# Reshaping a minibinder against Peptidase M15A

The surface of Peptidase M15A covered by this binder ran from a helix bearing aromatic and aliphatic side chains, across strands with exposed backbone groups, to loops carrying both charged and glycine-rich stretches.

Target sequence: MKLSAHFDSSEFACKCGCGGLHNGADINPRLVQVLERMRAIIGKPLVLSCGYRCPAHNAEVGGVSNSQHIYGTAADVQCPDGVMLQTLYDAAVTAGADGIGIYSWGVHVDVRGYMARW

The starting design was an 80-residue, four-helix minibinder: RSEKEYFNESIRNQKELMAFIKKITGGDKKLVKKGKEAMELHDKDDAKLEFKKLRKELKGKVSKKDLKELEKLINLHYNQ

Here is the predicted structure of the unmutated complex.
């Protein structure tokens, strides 16, 4: 199901296949808006490596019990080829992400309602 | 603190994790390579699992204090 111009609900579905959040259709709409802004700033498609995690899957992969992924408010975004990691980070800041985590492959972004950086 | 400072701190903390792995393993090339490969995984969940395997492999080879510190450094980035 299309959630926005460039993001489909399937991109947010839990990797375990449980069908939670209606297979990603109920992902937080502010998160989708942040991702669309990031895509517009970067000018390239963004690939997600994680969106929603159901509580069982979150526990299996060792996530914290209050992970933003459990609430459907977070996504892990891979850095596109030819884009500097700092450029992706800066796009997440400009797009209005609340939480941002930096990894060698890209960034975690979320809309938790207060600033967090790691 | 500025956004640039947060970005740079995150990069330094990731370098510190690798430096600590080198320190406690005595520079063992296989173990250091496992740590580096875990940090380069494009899937954060896969990285967490690889770090769990690495910590298990180090049990009995490094001190319990060092294992606890390793867990703390991993968790700065991978328990989010």
């Amino acid at each position: 199901m299309k959630l926005s111009a460039h993001f489909d609900s399937s991109e947010f579905a839990c990797k375990c296949g449980c069908g939670g959040l209606h297979n990603g259709a109920d992902i937080n709409p502010r998160l989708v808006q942040v991702l669309e802004r990031m895509r517009a700033i970067i000018g390239k498609p963004l690939v997600l490596s994680c969106g929603y995690r159901c509580p069982a899957h979150n526990a299996e992969v060792g996530g914290v019990s209050n992970s933003q992924h459990i609430y459907g408010t977070a996504a892990d975004v891979q850095c596109p080829d030819g884009v500097m990691l700092q450029t992706l980070y800066d796009a997440a800041v400009t797009a209005g992400a609340d939480g941002i985590g930096i990894y060698s492959w890209g960034v975690h972004v979320d809309v938790r309602g207060y600033m967090a950086r790691w | 603190r500025s956004e640039k400072e947060y970005f740079n701190e995150s990069i330094r903390n990731q370098k510190e994790l690798m430096a600590f792995i080198k320190k406690i393993t005595g520079g063992d090339k296989k173990l250091v390579k496992k740590g580096k490969e875990a940090m380069e995984l494009h899937d954060k969940d896969d990285a967490k699992l690889e770090f769990k395997k690495l910590r298990k492999e180090l049990k009995g080879k490094v001190s319990k204090k060092d294992l606890k510190e390793l867990e703390k450094l991993i968790n700065l980035h991978y328990n989010q």

All structures and binding effects described here were computed, and none was measured. Each variant was made from the current lead, meaning the best design so far, and every replacement was on the binder.

## Asn79→Glu

Binder Asn79, near the C terminus, rested against target Val64. The Asn79→Glu variant was predicted to lose affinity. Glutamate left Val64 and only grazed target Trp118, so the tail may have taken on a charge with no partner to offset it.

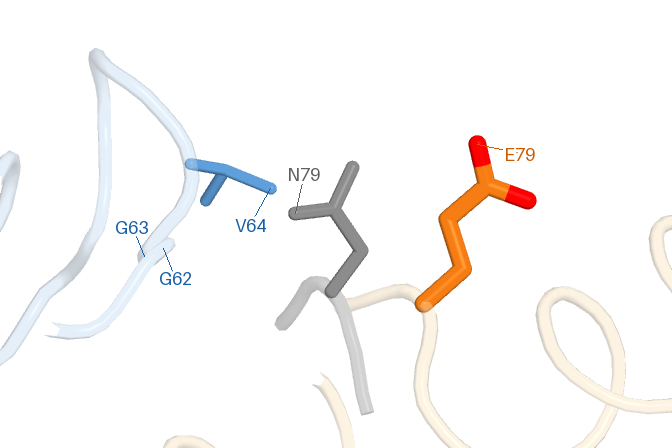
Asn79→Glu near target Gly62, Gly63 and Val64, with the old side chain gray, the new one orange and target residues blue. Each close-up shows one of several predicted models, with close polar atoms joined by dashes; the text follows the consensus of the predictions, so the two can differ.

## Gln80→Leu

The binder's last residue, Gln80, lay against target Trp118. On this prediction, Gln80→Leu would make binding weaker. Leucine merely brushed target Arg53, Val64 and Ser67, suggesting that a greasy side chain found no good seat in these largely polar surroundings.

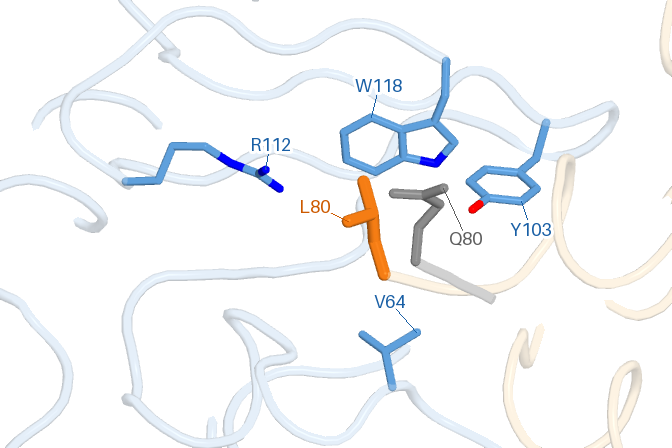
Gln80→Leu with target Val64, Tyr103, Arg112 and Trp118.

## Phe7→Met

Phe7 in binder helix 1 sat on target Leu85, Gln86, Tyr89 and Ile102. In the modelled complex, Phe7→Met was an affinity-reducing change. Methionine missed Leu85, and binder Ser10 no longer nestled against Ile102. A flexible chain probably filled this patch less well than a broad, rigid ring.

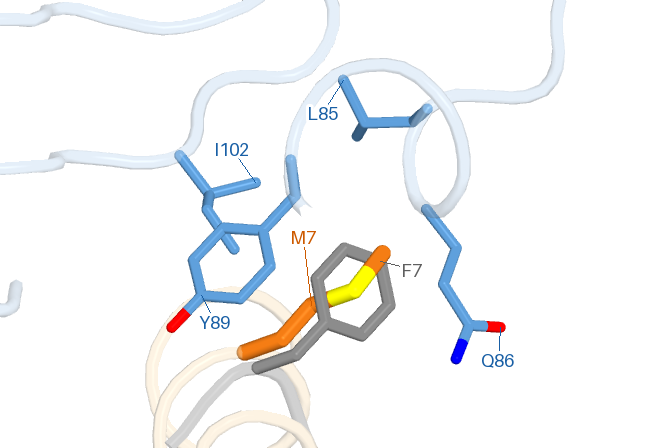
Phe7→Met with target Leu85, Gln86, Tyr89 and Ile102.

## Glu3→Trp

Glu3 in binder helix 1 hydrogen-bonded to target Tyr89 through side chain and backbone, leaned on Tyr89 and Val93, and formed a salt bridge with Arg117. With Glu3→Trp, computed affinity decreased relative to the current lead.

Tryptophan settled on target Leu85, Gln86, Tyr89 and Ile102, hydrogen-bonding to Gln86, while binder Phe7 lost Gln86 and Tyr89. It apparently gave up the salt bridge only to compete for an occupied patch.

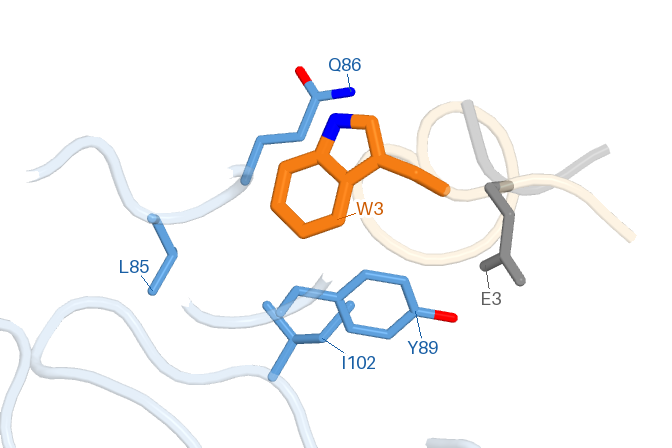
Glu3→Trp with target Leu85, Gln86, Tyr89 and Ile102, the old binder laid onto the new pose.

## Glu3→Asp

Glu3→Asp shortened the acid that reached target Tyr89 and Arg117. This binder was expected to bind more weakly than the current lead. Aspartate kept the backbone bond to Tyr89 and contact with target Val93, but lost the side-chain hydrogen bond and salt bridge, and the pose shifted. Reach seemed to matter along with charge.

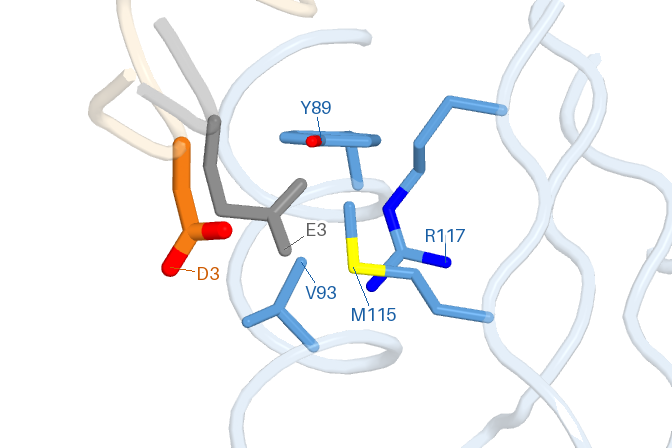
Glu3→Asp with target Tyr89, Val93, Met115 and Arg117.

## Lys48→Ile

Lys48 in binder helix 3 lay against target Gly62. The Lys48→Ile variant was predicted to lose affinity. Isoleucine made no lasting target contact, probably because it was too short to reach that loop. The starting design remained the current lead.

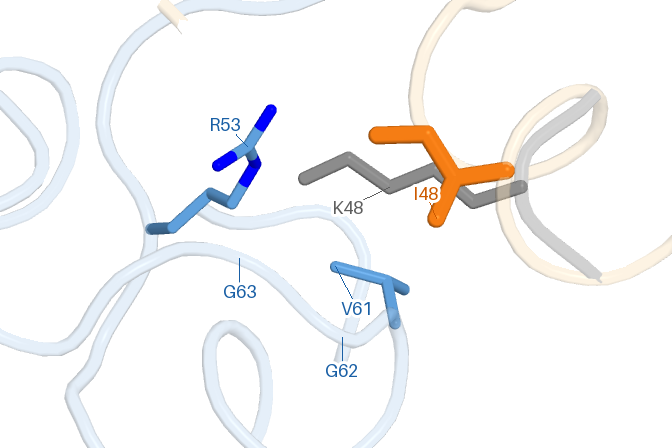
Lys48→Ile with target Arg53, Val61, Gly62 and Gly63.

## Leu41→Arg/His42→Gly/Lys48→Arg

In the binder's central loop, the backbones of Leu41 and His42 hydrogen-bonded to target Trp105 and Ser49, respectively. His42 also touched Trp105, and binder Lys48 met target Gly62. On this prediction, Leu41→Arg/His42→Gly/Lys48→Arg would make binding stronger, and it became the current lead.

Both backbone bonds survived. Binder Arg48 kept Gly62 and added a hydrogen bond to the backbone of target Val61, despite approaching the like-charged Arg53. The backbone of binder Gln80 also gained a bond to target Ser67. Arginine's reach and hydrogen-bond donors plausibly suited the exposed loop, but no replacement was tested alone.

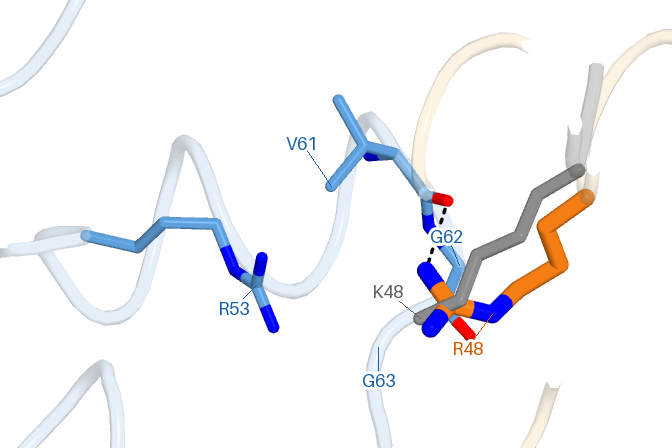
Lys48→Arg with target Arg53, Val61, Gly62 and Gly63.

## Phe7→Gly/Ser10→Met/Lys44→Val

Binder Phe7 covered the patch around target Tyr89, and binder Ser10 touched target Ile102 and bonded to the backbone of Trp118. Lys44, in binder helix 3, paired with target Asp76, hydrogen-bonded to His69 and His108, and lay against Tyr103. Phe7→Gly/Ser10→Met/Lys44→Val was modelled as a strongly affinity-reducing change.

No reliable pose emerged, so contacts could not explain the result. Removing the ring, enlarging the serine and leaving Asp76 without a polar partner could each have contributed.

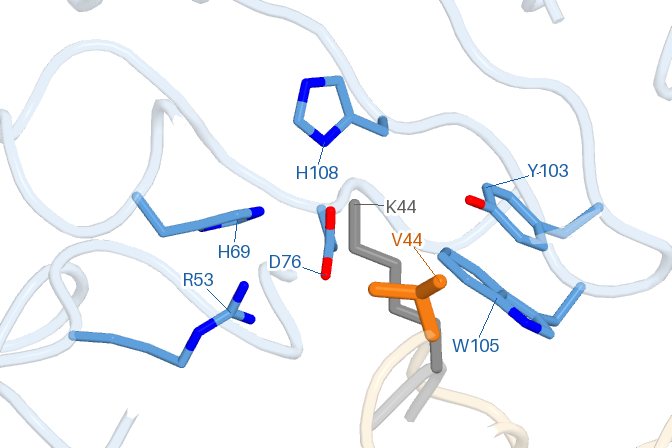
Lys44→Val laid onto the earlier design's pose, with target Arg53, His69, Asp76, Tyr103, Trp105 and His108.

## Lys44→Thr

Lys44→Thr put a short hydroxyl side chain where lysine had engaged target His69, Asp76, Tyr103 and His108. Computed affinity increased, and this variant became the current lead.

Threonine hydrogen-bonded to target Arg53 and Asp76 and fitted against Tyr103 and Trp105, while binder Asp45 gained a salt bridge to target Lys15. A hydroxyl can both donate and accept hydrogen bonds, which likely suited a site flanked by opposite charges.

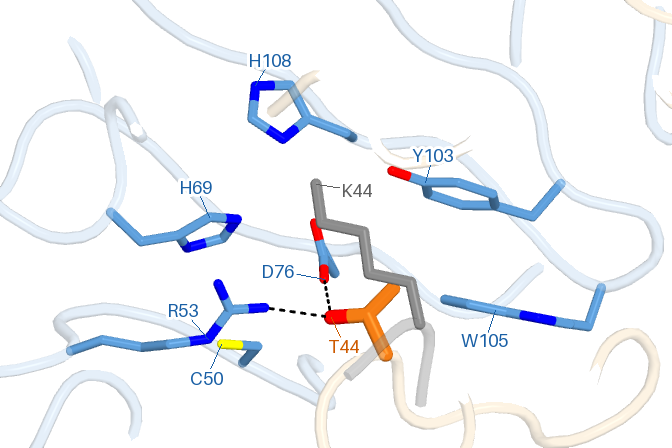
Lys44→Thr with target Cys50, Arg53, His69, Asp76, Tyr103, Trp105 and His108.

## Ser10→Leu/Glu40→Met

Binder Ser10 now bonded to the backbones of target Ile102 and Trp118, while Glu40 in binder helix 2 skimmed target Ser104 and Trp105. With Ser10→Leu/Glu40→Met, the binder was expected to bind far more weakly than the current lead.

Leucine touched Ile102 and Trp118 without those hydrogen bonds, and binder Glu3 lost part of its hold on target Tyr89. Methionine stayed peripheral, making the lost hydroxyl the likelier cause, although the pair did not isolate it.

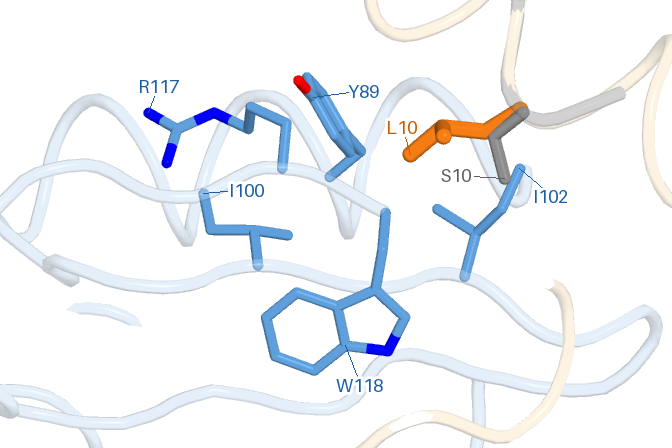
Ser10→Leu with target Tyr89, Ile100, Ile102, Arg117 and Trp118.

## Glu3→Trp/Tyr6→Phe/Asn75→Ile

Binder Glu3 engaged target Tyr89, Val93 and Arg117, binder Tyr6 rested on target Met115 and Arg117, and Asn75 in binder helix 4 met target Val64. The Glu3→Trp/Tyr6→Phe/Asn75→Ile variant was predicted to lose a great deal of affinity.

Isoleucine kept Val64, but the new phenylalanine lost Met115. Tryptophan again occupied the patch used by binder Phe7, which lost target Gln86, Tyr89 and Ile102, consistent with the competition seen earlier.

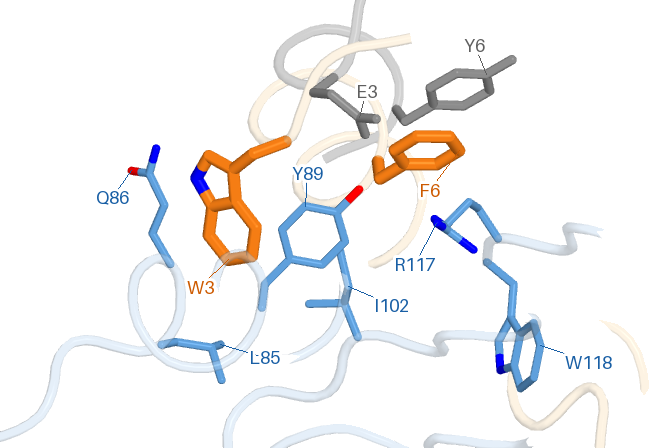
Glu3→Trp/Tyr6→Phe with target Leu85, Gln86, Tyr89, Ile102, Arg117 and Trp118, the old binder laid onto the new pose.

## Ser10→Ile

Ser10→Ile changed only the serine that bonded to the backbones of target Ile102 and Trp118. On this prediction, it would make binding much weaker. Isoleucine pressed against target Ile102, Arg117 and Trp118 but offered no hydroxyl. Added hydrophobic contact was apparently a poor trade for a small side chain that satisfied the target's backbone.

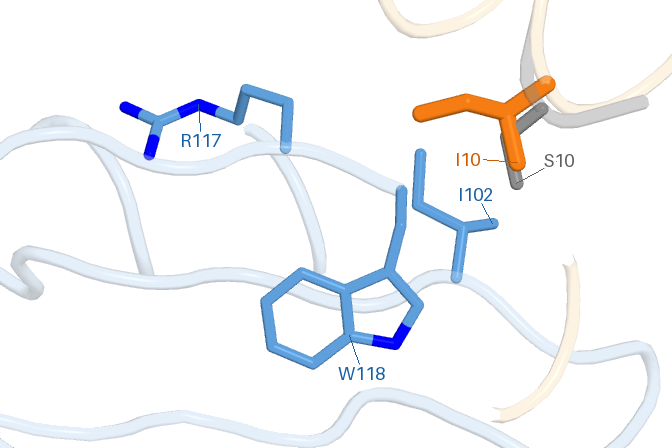
Ser10→Ile with target Ile102, Arg117 and Trp118.

## Asn13→Arg/Leu76→Ala

Asn13 in binder helix 1 had no persistent target contact, and Leu76 in binder helix 4 only grazed target Trp118. In the modelled complex, Asn13→Arg/Leu76→Ala was an affinity-enhancing change, and it became the current lead.

Both new side chains only brushed Trp118, so their own contacts did not explain the gain. Binder Gln14 gained contact with target Tyr103, and the backbone of binder Tyr78 bonded to Tyr103 and Trp118, while binder Gln80 lost some hydrogen bonds. The benefit may have come indirectly, from helix 4 settling differently.

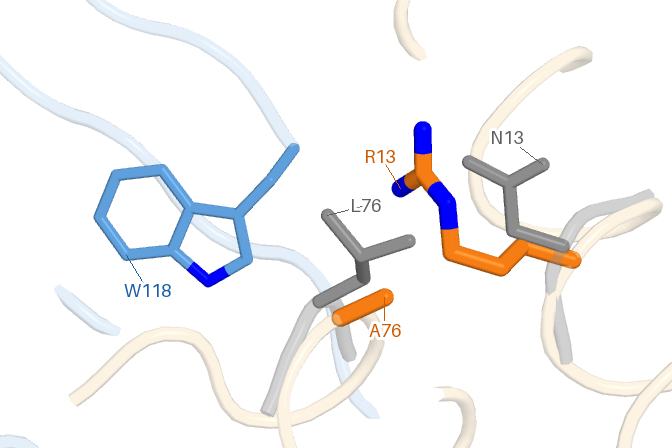
Asn13→Arg/Leu76→Ala with target Trp118.

## Thr44→Ser/Arg48→Met/Leu49→Lys

In binder helix 3, Thr44 linked target Arg53 and Asp76 and touched Tyr103 and Trp105. Binder Arg48 lay along target Val61 to Gly63, bonding to the Gly62 backbone, and binder Leu49 met Val61. With Thr44→Ser/Arg48→Met/Leu49→Lys, computed affinity fell far below that of the current lead.

Serine kept the hydrogen bonds but lost Trp105, while methionine and lysine each touched only Val61. Threonine's methyl group and arginine's grip on the loop may both have mattered.

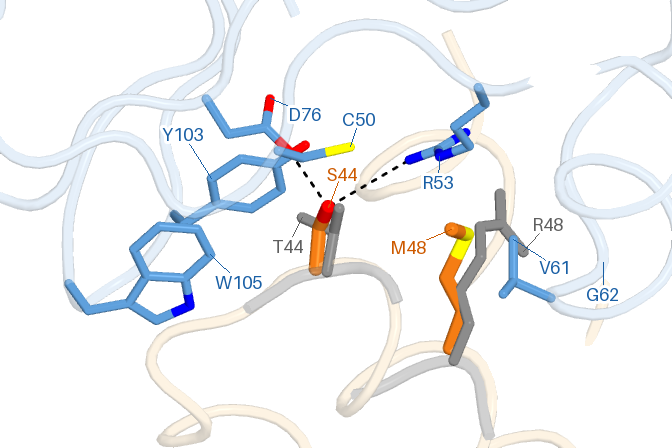
Thr44→Ser/Arg48→Met with target Cys50, Arg53, Val61, Gly62, Asp76, Tyr103 and Trp105.

## Gln14→Arg/Leu49→Met

Gln14 in binder helix 1 bonded to the backbone of target Ile102 and leaned on Tyr103, while binder Leu49 touched target Val61. The Gln14→Arg/Leu49→Met binder was expected to bind far more weakly than the current lead.

Methionine retained Val61, but arginine lost glutamine's contacts and only skimmed target Ser104. The amide's fit to the target backbone was probably the larger loss, though it was not tested separately.

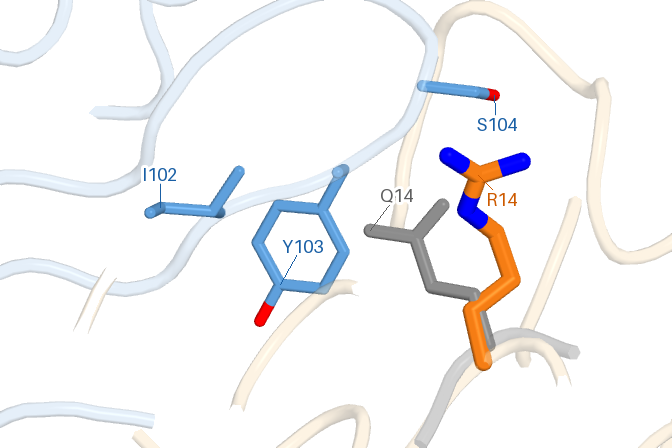
Gln14→Arg with target Ile102, Tyr103 and Ser104.

## Glu3→Met

Glu3→Met exchanged the acid that engaged target Tyr89 and Arg117 for a neutral chain of similar length. The variant was predicted to lose affinity heavily. Methionine kept the backbone bond to Tyr89 and touched target Asp90 and Val93, but made neither the salt bridge nor the side-chain hydrogen bond. Length without the carboxylate seemed insufficient.

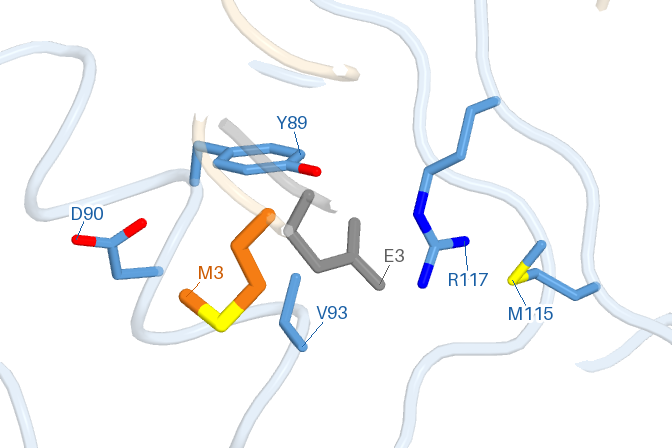
Glu3→Met with target Tyr89, Asp90, Val93, Met115 and Arg117.

## Gly42→Leu/Asn79→Glu

The backbone of binder Gly42 bonded to target Ser49 and Gln78, and binder Asn79 now rested on target Trp118. On this prediction, Gly42→Leu/Asn79→Glu would make binding weaker.

Leucine reached target Trp105 but lost the Gln78 bond. Glutamate touched target Val64, Ser67, His108 and Trp118 and hydrogen-bonded to Ser67 and the Gln68 backbone, while binder Gln80 lost its side-chain bond to Ser67. The added contacts may not have repaid the lost bonds and the cost of tucking in a charge.

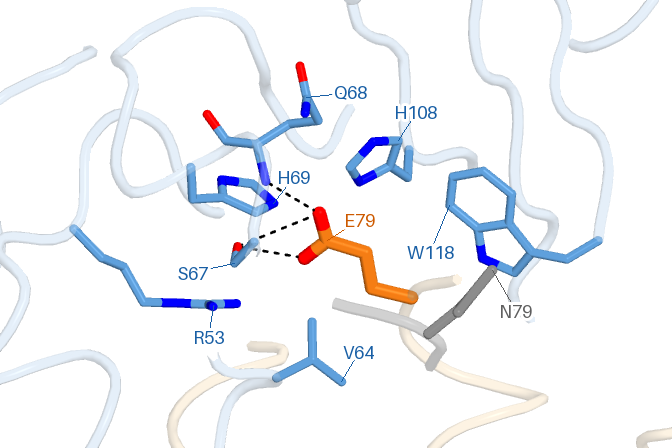
Asn79→Glu with target Arg53, Val64, Ser67, Gln68, His69, His108 and Trp118.

## Glu40→Asp/Asp45→Phe

Binder Glu40 lightly touched target Ser104 and Trp105. Asp45, in binder helix 3, formed salt bridges with target Lys15 and Arg53, hydrogen-bonded to His57 and met Val61. Glu40→Asp/Asp45→Phe was modelled as a strongly affinity-reducing change.

The pose shifted, with phenylalanine moving to target Val64, Asn66 and Ser67. Binder Asp40 bonded to Ser104 and Trp105, but that probably could not offset removing an acid from between the target's positive charges.

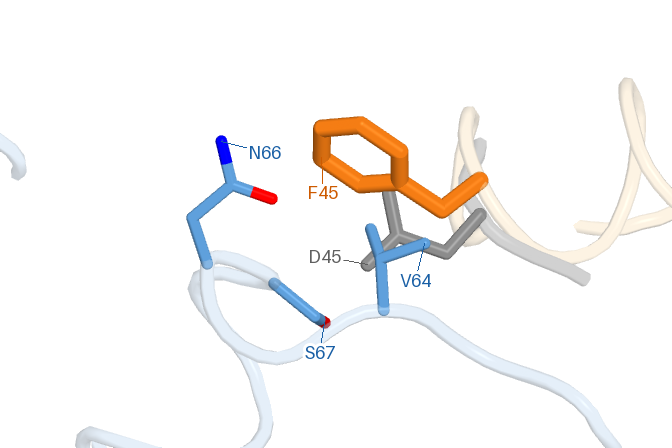
Asp45→Phe with target Val64, Asn66 and Ser67, the old binder laid onto the new pose.

## Glu3→Asp/Phe7→Ile

Binder Glu3 paired with target Arg117, and binder Phe7 covered target Leu85, Gln86, Tyr89 and Ile102. With Glu3→Asp/Phe7→Ile, computed affinity decreased sharply relative to the current lead.

Aspartate bonded to Tyr89 but missed Arg117 and sat near the like-charged target Asp90, while isoleucine lost Leu85. Binder Ser10 and Gln14 also lost bonds to the target backbone, suggesting that the disturbance spread along helix 1.

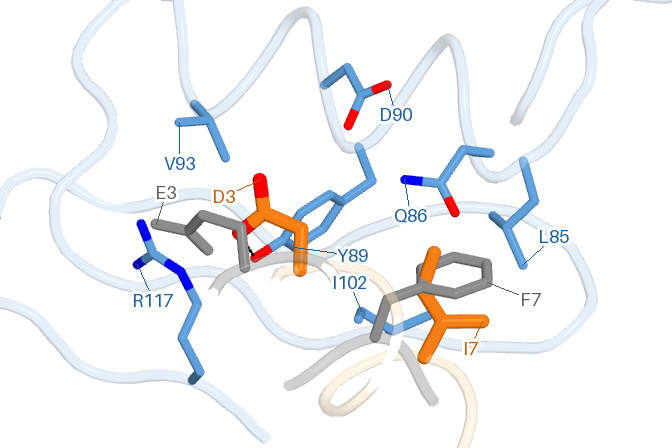
Glu3→Asp/Phe7→Ile with target Leu85, Gln86, Tyr89, Asp90, Val93, Ile102 and Arg117.

## What this target wants from a binder

The best design carried Asn13→Arg/Leu41→Arg/His42→Gly/Lys44→Thr/Lys48→Arg/Leu76→Ala. It was predicted to bind far better than the starting design, with a confidently modelled interface.

Final sequence: RSEKEYFNESIRRQKELMAFIKKITGGDKKLVKKGKEAMERGDTDDARLEFKKLRKELKGKVSKKDLKELEKLINAHYNQ

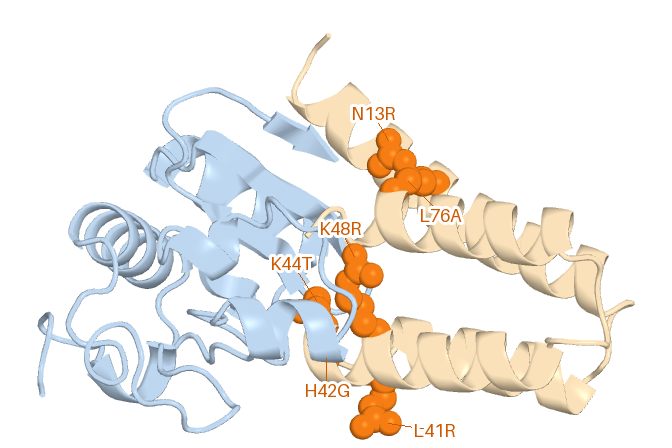
The final complex, with the target pale blue, the binder pale orange and side chains that differ from the start as orange spheres.

On binder helix 1, the predictions favored a long acid at position 3 to reach target Tyr89 and Arg117, and an aromatic ring at 7 for the patch around target Leu85. They also favored a small hydroxyl at 10 and probably an amide at 14, both bonding to the target backbone.

The binder's central loop held the target largely through backbone bonds, with glycine at 42 favored only in combination. On helix 3, the clearest preference was threonine at 44, between target Arg53 and Asp76. Combined replacements also pointed to an acid at 45 for target Lys15 and Arg53, and arginine at 48 along the target's Val61 to Gly63 loop. In the binder's tail, the neutral amides at 79 and 80 fared best.

The predictions argued against trading hydrogen-bonding side chains for hydrophobic ones, shortening the acid at 3, crowding the binder's Phe7 with another large ring, or placing an acid at 79.